The target is a lipid/polyisoprenoid-binding YceI-like domain-containing protein from Bacteroidota.

Target sequence: MDKNLIYFLLILLFSSNVSINAQNFKVKEGTVSFKAKMPLNSYIGKSDDLQGAIDFKDGTLTFSVPVKSIKTDNEKRDGHMYELVKAEKNPNVFFEGEFIEDFNFEEKATQTLNVKGDFTLAGVTRKITIPIALKLVSEDTFQLIASWSLLITDYNLERPSIAFIKVNDKHDLSVEAILKKE

The starting design is a helical minibinder of 94 residues: SLKEFTEEEKENIETVFGQFDEILDNGEEELLEEVIDFQLGDNNFSLITSQFAYYQSRHPDLEKVEELLEVAAEVLNLSEEKKEEIMEAVRAAQ

Folding the sequences together gives this model.
Amino acid sequence: MDKNLIYFLLILLFSSNVSINAQNFKVKEGTVSFKAKMPLNSYIGKSDDLQGAIDFKDGTLTFSVPVKSIKTDNEKRDGHMYELVKAEKNPNVFFEGEFIEDFNFEEKATQTLNVKGDFTLAGVTRKITIPIALKLVSEDTFQLIASWSLLITDYNLERPSIAFIKVNDKHDLSVEAILKKE
Amino acid sequence: SLKEFTEEEKENIETVFGQFDEILDNGEEELLEEVIDFQLGDNNFSLITSQFAYYQSRHPDLEKVEELLEVAAEVLNLSEEKKEEIMEAVRAAQ
């Protein structure tokens, strides 16, 4: 075997290692929402400013959303929400976690996988497990959908109330995202 | 047509509208506006109509329900036509 061919193959292997970073997929478009309920009302807080990445080499996920990007179509309620979570001191909601199960790149259908990690809200971090639905829709693109719930009192938040009528402790959360290969 | 409520929904309507009545009786107009917006502000028109009609059917003072509706129409930005539709449903529920 020619020595020059051996060195060329080694260079190709090194170049392939550089393309291993191409297993990092970043949020291109992402929407987060929560639903809050009270005795006669329910409302949705929504943001289109989800940021994040999935690194399939390490099996890790990171996501964040700016608190002040979350809107409920009510400026007064938005302001009360930002005060409740102390948005000046806690400007982002975070999730940092890892896959419990491996993604199967040979499967074309949506896969539901559990991720476990640290969810940070209002400066309080809790370990949670979330089932996420992932689909590889092309060589460079993932679709992600996730839904879960939390109790805001687990994050040391008082339930918003007026005249003894309170928002339900349980909040339903969802994420929809398109992630692109870097 | 008016929505049929579950027993839990009926209890919630009675509790919350009862709170509206208490605040109105206390003359706390700004608080009443806040609580109405808090509890009804994201409800669609059909649901609001059904809630008012149900509350009237529990035999409260019609004058009080009419006063609540005047405040609610302002807070919820209901047209005069929409307010009158609710009022008709309230009178029919007497």
């Amino acid at each position: 075997m020619d020595k020059n061919l051996i060195y060329f193959l080694l260079i190709l292997l090194f170049s392939s290692n550089v393309s291993i970073n191409a297993q990092n997929f970043k949020v291109k478009e992402g929407t987060v929402s929560f639903k809050a309920k009270m005795p006669l009302n329910s409302y949705i807080g929504k943001s289109d400013d989800l940021q994040g990445a999935i690194d399939f080499k390490d099996g890790t996920l990171t996501f964040s959303v700016p608190v002040k990007s979350i809107k409920t179509d009510n400026e007064k309620r938005d302001g009360h929400m930002y005060e409740l979570v102390k948005a000046e001191k806690n400007p982002n909601v975070f999730f940092e976690g890892e896959f419990i199960e491996d993604f199967n790149f040979e499967e074309k259908a949506t896969q539901t996988l559990n991720v476990k990690g640290d969810f940070t809200l209002a400066g309080v971090t809790r370990k949670i497990t979330i089932p996420i639905a992932l689909k590889l829709v092309s060589e460079d693109t993932f679709q992600l959908i996730a839904s879960w719930s939390l109790l805001i009192t687990d994050y040391n938040l008082e339930r918003p109330s007026i005249a003894f009528i309170k928002v339900n402790d349980k909040h339903d959360l969802s994420v929809e995202a398109i992630l692109k290969k870097e | 047509s008016l929505k049929e409520f579950t027993e839990e929904e009926k209890e919630n309507i009675e509790t919350v509208f009862g709170q509206f009545d208490e605040i109105l009786d206390n003359g706390e107009e700004e608080l009443l506006e806040e609580v109405i917006d808090f509890q009804l502000g994201d409800n669609n028109f059909s649901l609001i109509t059904s809630q008012f009609a149900y509350y009237q059917s529990r035999h409260p003072d019609l004058e009080k329900v009419e006063e609540l509706l005047e405040v609610a129409a302002e807070v919820l930005n209901l047209s005069e036509e929409k307010k009158e539709e609710i009022m008709e449903a309230v009178r029919a529920a007497q």

The site on the target joins a strand-and-loop stretch from Met38 to Tyr43 with a loop carrying Ile162, Ile165 and Val167. Much of it is hydrophobic, while Asn41, Asn74 and the helical Arg77 offer polar partners. The binder meets it with helix 1, helix 2 and the loop that follows. All structures here, and all verdicts on whether binding rises, falls or holds, are computed rather than measured.

## Candidate 1: D42N, N43V

The complex with the binder bearing D42N and N43V is likely no different in strength from that with the running best, here the starting design. In the binder's loop, Asp42 forms a salt bridge with target Arg77 and a hydrogen bond with target Asn41, whereas Asn42 finds no lasting partner. Binder Val43 gives up a hydrogen bond to the target's Leu40 backbone and rests against target Asn41, which gains a backbone hydrogen bond from binder Gly41. The gains may offset the losses. Neither replacement is kept.

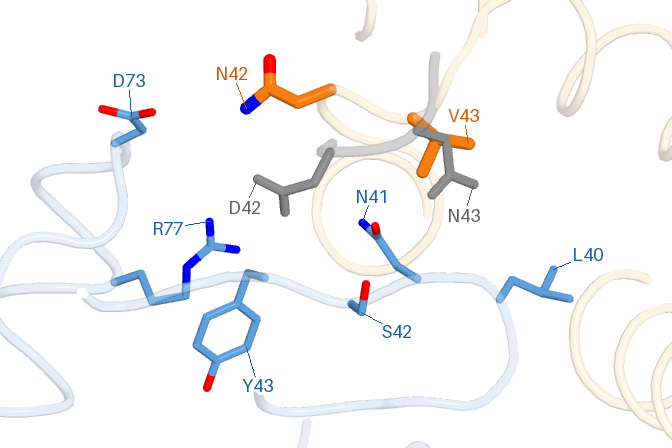
D42N and N43V, with old side chains gray, new ones orange, and target residues including Leu40, Asn41 and Arg77 blue. In every panel, a dashed line is a polar contact in that particular model; the description keeps to bonds found in a majority of the models.

## Candidate 2: D37S, F38M

The predicted affinity conferred by D37S and F38M roughly equals that of the running best. On binder helix 2, the short Ser37 loses the hydrogen bond to target Asn74. Methionine at binder position 38 still meets target Met38, Ser161 and Ile162, though not Val167, so a flexible hydrophobic chain seems able to cover much of the ring's role. The starting design stays.

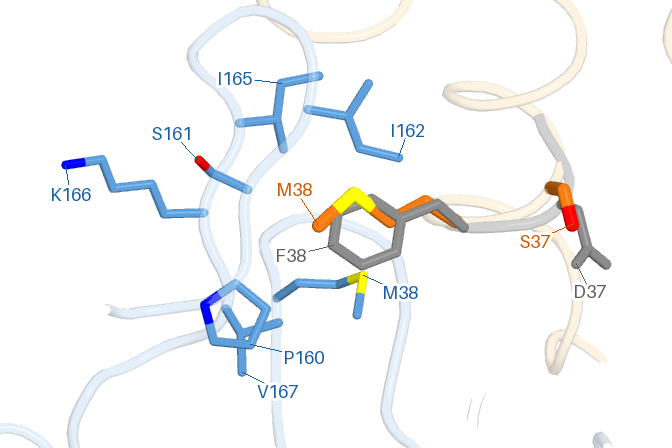
F38M and D37S, shown with target Met38, Ser161, Ile162 and Val167.

## Candidate 3: N12Y

Against the target, the N12Y variant is predicted to perform worse than the running best. On binder helix 1, Asn12 touches target Pro39, and tyrosine extends to target Met38 and Leu40 as well. Binder Phe5 and Glu9 now reach target Leu40, but binder Val16 and Phe17 lose it, and binder Gln39 leaves target Met38. The ring may shift the helix out of a better seating. It is dropped.

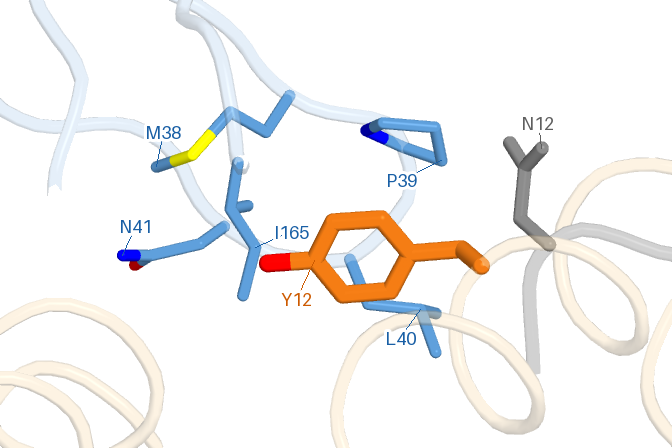
N12Y beside target Met38, Pro39 and Leu40.

## Candidate 4: F38Q

The complex formed with F38Q is likely about as tight as with the running best. Binder Gln38 keeps contact with target Met38 and Ile162 and the backbone hydrogen bond to target Asn41, while losing target Ser161 and Val167. An aromatic ring appears dispensable in this background, but with nothing gained, binder Phe38 stays.

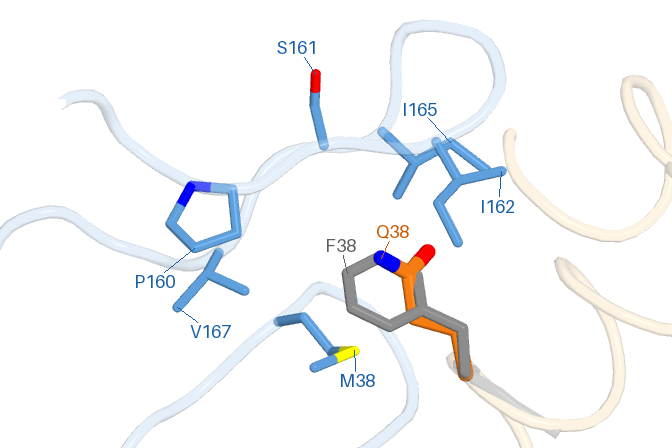
F38Q among target Met38, Ser161, Ile162 and Val167.

## Candidate 5: V35Y, D42T

The predicted affinity conferred by V35Y and D42T trails that of the running best by a wide margin. Beforehand, binder Val35 on helix 2 lies against target Ile162, and binder Asp42 engages target Asn41 and Arg77. The variant cannot be placed reliably on the target, so contacts cannot show which replacement does the harm. Both are discarded.

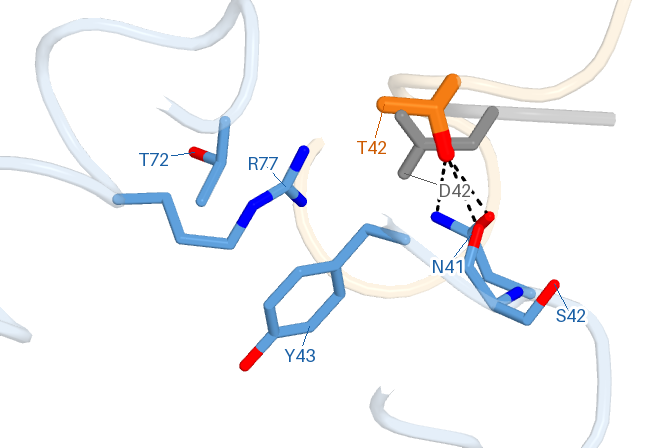
D42T, shown with target Asn41, Ser42 and Arg77.

## Candidate 6: D37E, Q51Y

The variant with D37E and Q51Y is expected to perform better than the running best. Binder Glu37 preserves the hydrogen bond to target Asn74 with a longer side chain. On binder helix 3, Gln51 only grazes target Leu40, while Tyr51 settles against it. Binder Asp42 also adds a backbone hydrogen bond to target Asn41. Covering the leucine with a ring is a plausible benefit, although neither replacement is tested alone. Both are carried forward.

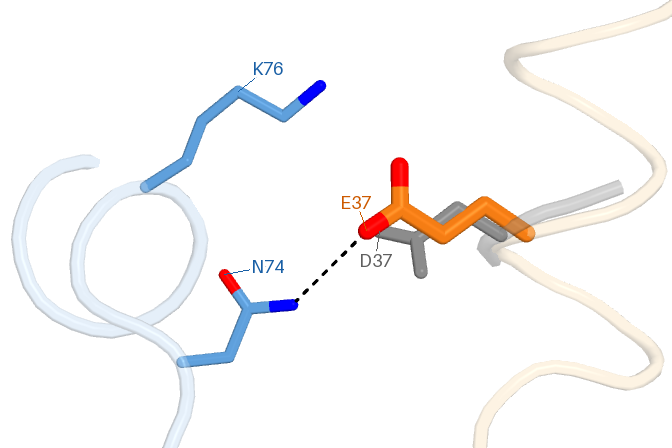
D37E near target Asn74 and Lys76.

## Candidate 7: V16L, G41H

The complex with the binder bearing V16L and G41H is likely looser than with the running best. On helix 1, binder Leu16 keeps target Leu40 and Ile165 and adds Pro39. In the loop, binder His41 leans on target Asn74, which loses its hydrogen bond to binder Glu37. Helix 2 gains contact with the target's isoleucines, but binder Leu40 parts from target Leu40 and binder Asp42 loses its backbone hydrogen bond. The added bulk may displace useful interactions, and the pair is dropped.

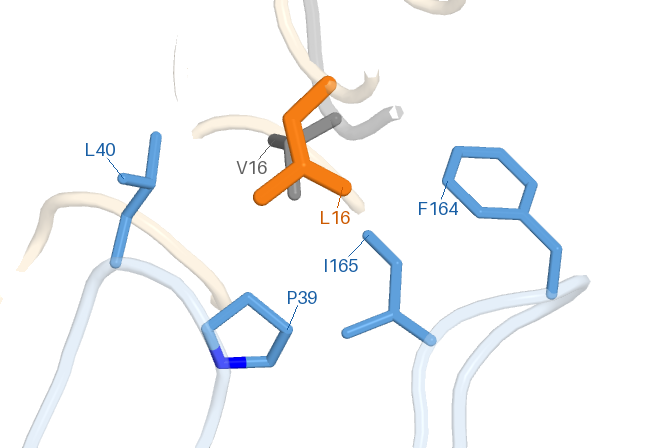
V16L with target Pro39, Leu40, Phe164 and Ile165.

## Candidate 8: Q39R, D42E

The computed affinity conferred by Q39R and D42E falls far below that of the running best. Binder Gln39, on helix 2, contacts target Met38 and Ile165 and hydrogen-bonds to the target's Leu40 backbone. Arginine would bring charge into that hydrophobic setting, while glutamate would lengthen the acid facing target Arg77. No trustworthy arrangement of the complex emerges, so either explanation is conjecture. Neither replacement is kept.

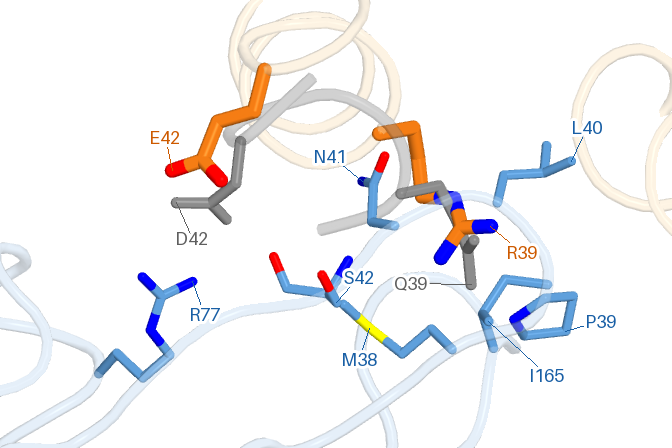
Q39R and D42E with target Met38, Leu40, Asn41, Arg77 and Ile165.

## Candidate 9: E67K

The E67K variant is predicted to perform on par with the running best. Binder position 67, on helix 4, has no persistent contact with the target under either charge, which probably explains the indifference. The running best stands.

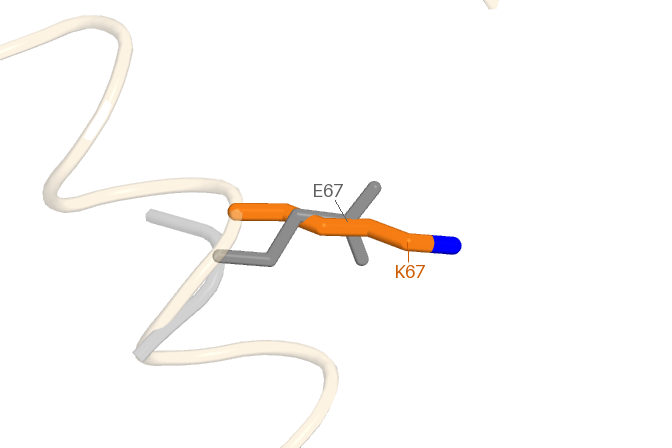
E67K, with no target residue near enough to draw.

## Candidate 10: T15M

The complex formed with T15M is likely tighter than with the running best. Binder Thr15, on helix 1, has no stable partner on the target, but methionine reaches target Pro39 and Ile165. Binder Phe38 also picks up target Ile165. The long nonpolar side chain probably helps by spanning the site's two hydrophobic segments. T15M joins the running best.

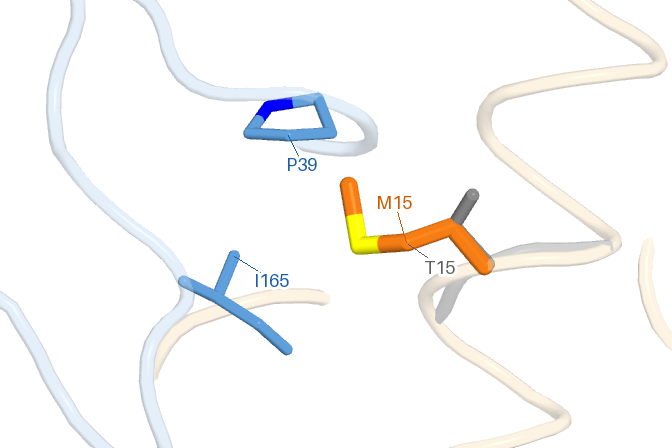
T15M beside target Pro39 and Ile165.

## Candidate 11: N12F, V35F

The modelled affinity conferred by N12F and V35F about matches that of the running best. Binder Phe12 stays on target Pro39 but cannot make the hydrogen bond that Asn12 now offers to its backbone. Binder Phe35 spreads from target Ile162 onto Ala163 and Ile165. Meanwhile, binder Val16 and Gln19 lose target Ile165, and Val16 also loses target Pro39. The rings seem mainly to redistribute contact, and are not kept.

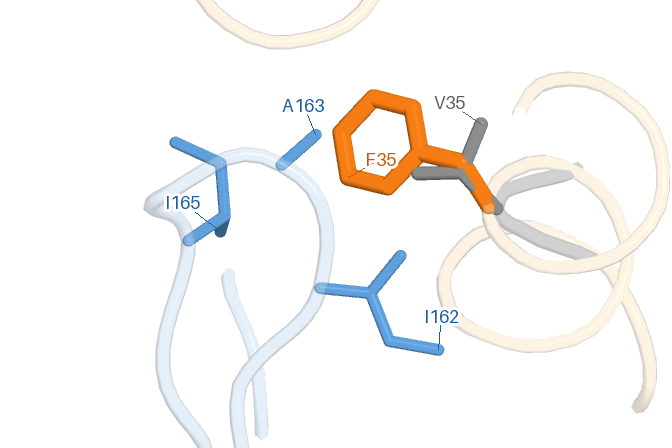
V35F with target Ile162, Ala163 and Ile165.

## Candidate 12: F38W, Q39H

The variant with F38W and Q39H is expected to perform worse than the running best. Binder Trp38 reaches target Arg77 but gives up target Ser161, Ile165 and Val167. Binder His39 leaves target Met38 and hydrogen-bonds to the target backbone at Ile162 instead of Leu40. These larger, stiffer side chains may fit the middle of the site less well together. Both are dropped.

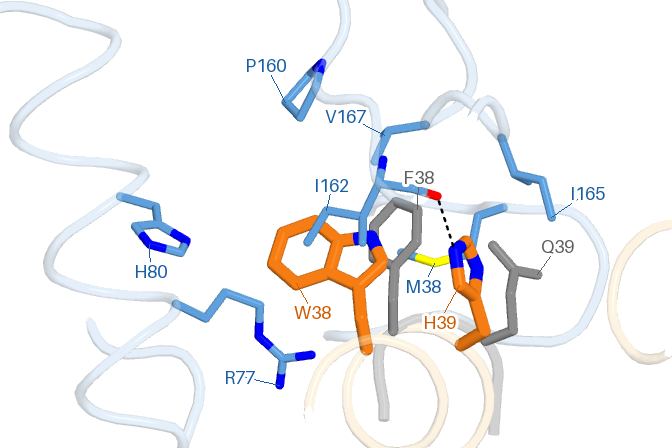
F38W and Q39H among target Met38, Arg77, Ile162, Ile165 and Val167.

## Candidate 13: K82E

Binding with K82E is likely no different from that of the running best. On binder helix 5, neither lysine nor glutamate engages the target consistently, so the charge here appears to matter little. Binder Lys82 stays.

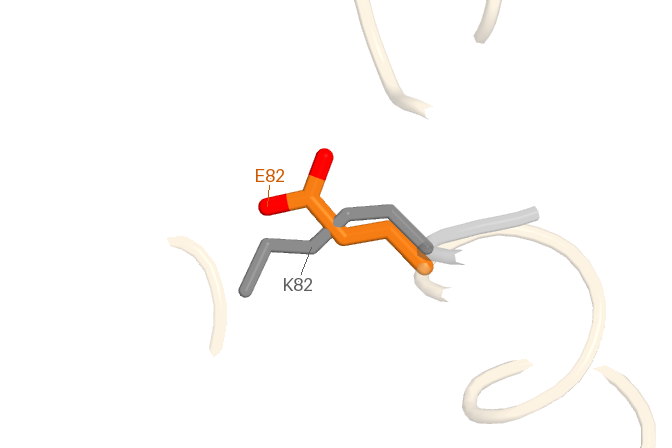
K82E, with no target residue close enough to appear.

## Candidate 14: Q19V, S46E

The predicted affinity conferred by Q19V and S46E exceeds that of the running best. Binder Val19, on helix 1, touches target Ile165 as glutamine does, and binder position 46, on helix 3, has no lasting target contact before or after. The contacts therefore do not explain the gain. Valine may be a better nonpolar match for isoleucine, but glutamate could contribute indirectly. Both are carried forward.

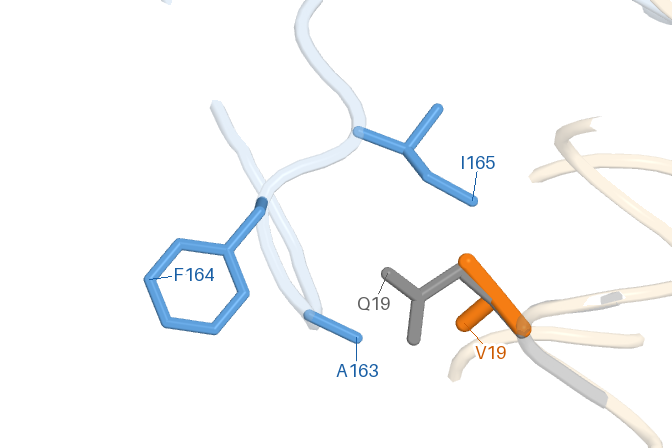
Q19V near target Ala163, Phe164 and Ile165.

## Candidate 15: V16I, F38L

The variant with V16I and F38L is predicted to perform far worse than the running best. Binder Ile16 keeps valine's partners, but binder Leu38 loses target Ser161, Ile165 and Val167, and binder Met15 also loses target Ile165. Thinner coverage of that loop may contribute. However, F38Q sheds similar contacts without evident cost in the starting design, so leucine's branched shape, Ile16 or the changed background may also matter. The pair is discarded.

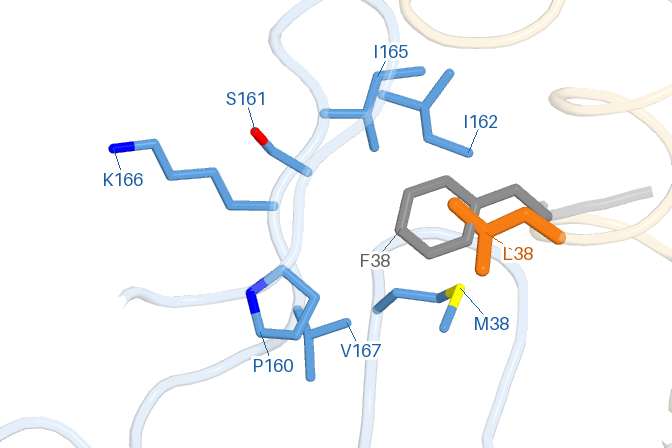
F38L with target Met38, Ser161, Ile162, Ile165 and Val167.

## Candidate 16: F17V, F38L

The complex with the binder bearing F17V and F38L is likely much looser than with the running best. On helix 1, binder Val17 loses the phenylalanine's hold on target Leu40, and binder Leu38 retains nonpolar contact only with target Ile162. Binder Met15 slips off target Ile165, and the binder's loop loses some hydrogen bonding to target Asn41. Shrinking both side chains plausibly leaves the interface underfilled. The running best is unchanged.

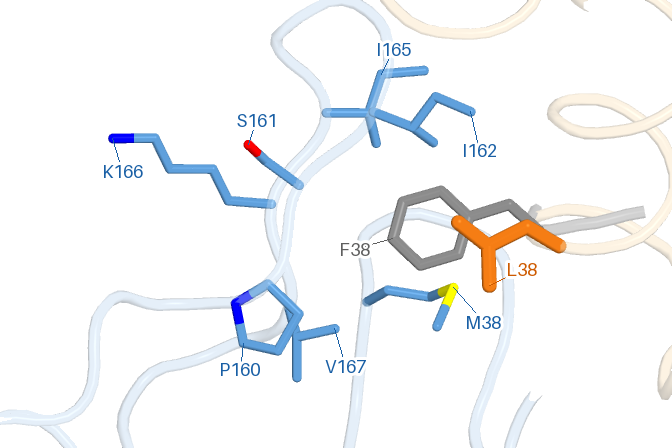
F38L, shown with target Met38, Ile162, Ile165 and Val167.

## Candidate 17: V16F, F17Y

The expected affinity conferred by V16F and F17Y lags far behind that of the running best. In the running best, binder Val16 nestles among target Pro39, Leu40 and Ile165, and binder Phe17 touches the same leucine. A new ring and a hydroxyl might crowd this patch, but the variant yields no dependable binding geometry to confirm that. Neither replacement is kept.

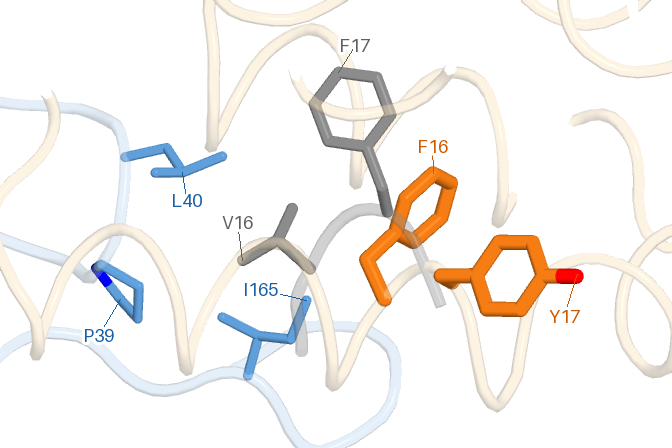
V16F and F17Y laid onto the earlier design's pose, with target Pro39, Leu40 and Ile165.

## The resulting design

The overall best is candidate 14, carrying T15M, Q19V, D37E, S46E and Q51Y. It is predicted to bind far better than the starting design, and its interface is modelled with confidence.

Final sequence: SLKEFTEEEKENIEMVFGVFDEILDNGEEELLEEVIEFQLGDNNFELITSYFAYYQSRHPDLEKVEELLEVAAEVLNLSEEKKEEIMEAVRAAQ

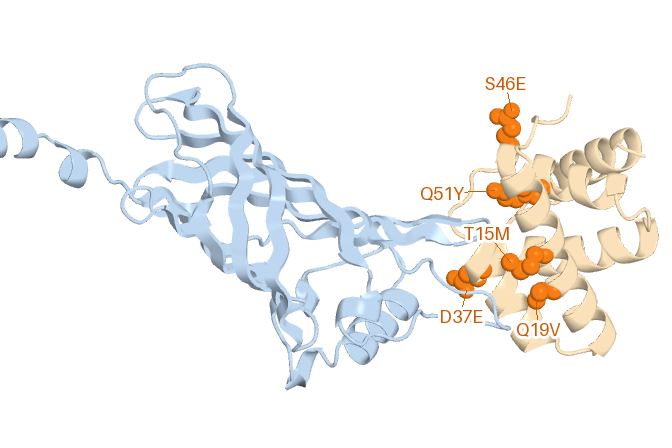
The whole final complex, with the target pale blue, the binder pale orange and side chains that differ from the start as orange spheres.

The predictions favor nonpolar coverage of target Pro39, Leu40 and Ile165. On the binder, that means a long methionine at 15, the only gain traced to a single replacement, along with compact valines at 16 and 19 and aromatic rings at 17 and 51. On binder helix 2, Val35 and Phe38 cover target Ile162, while Gln39 combines nonpolar contact with a hydrogen bond to the target backbone. Methionine and glutamine are tolerated at binder position 38 in the starting background.

For polar contacts, the favored binder places Asn12 at the backbone of target Pro39, Glu37 at target Asn74, and Asp42 and Asn43 at target Asn41. The salt bridge to target Arg77 appears replaceable, and charge reversals at binder positions 67 and 82 bring nothing.

The predictions disfavor tyrosine at binder position 12. They also disfavor every candidate that enlarges binder Val16, replaces Phe17 or Gln39, or introduces Tyr35, Leu38, Trp38, His41, Thr42 or Glu42, though these warnings all come from paired replacements. Overall, they favor extending hydrophobic contact while leaving the existing fit around target Leu40 and Ile165 intact.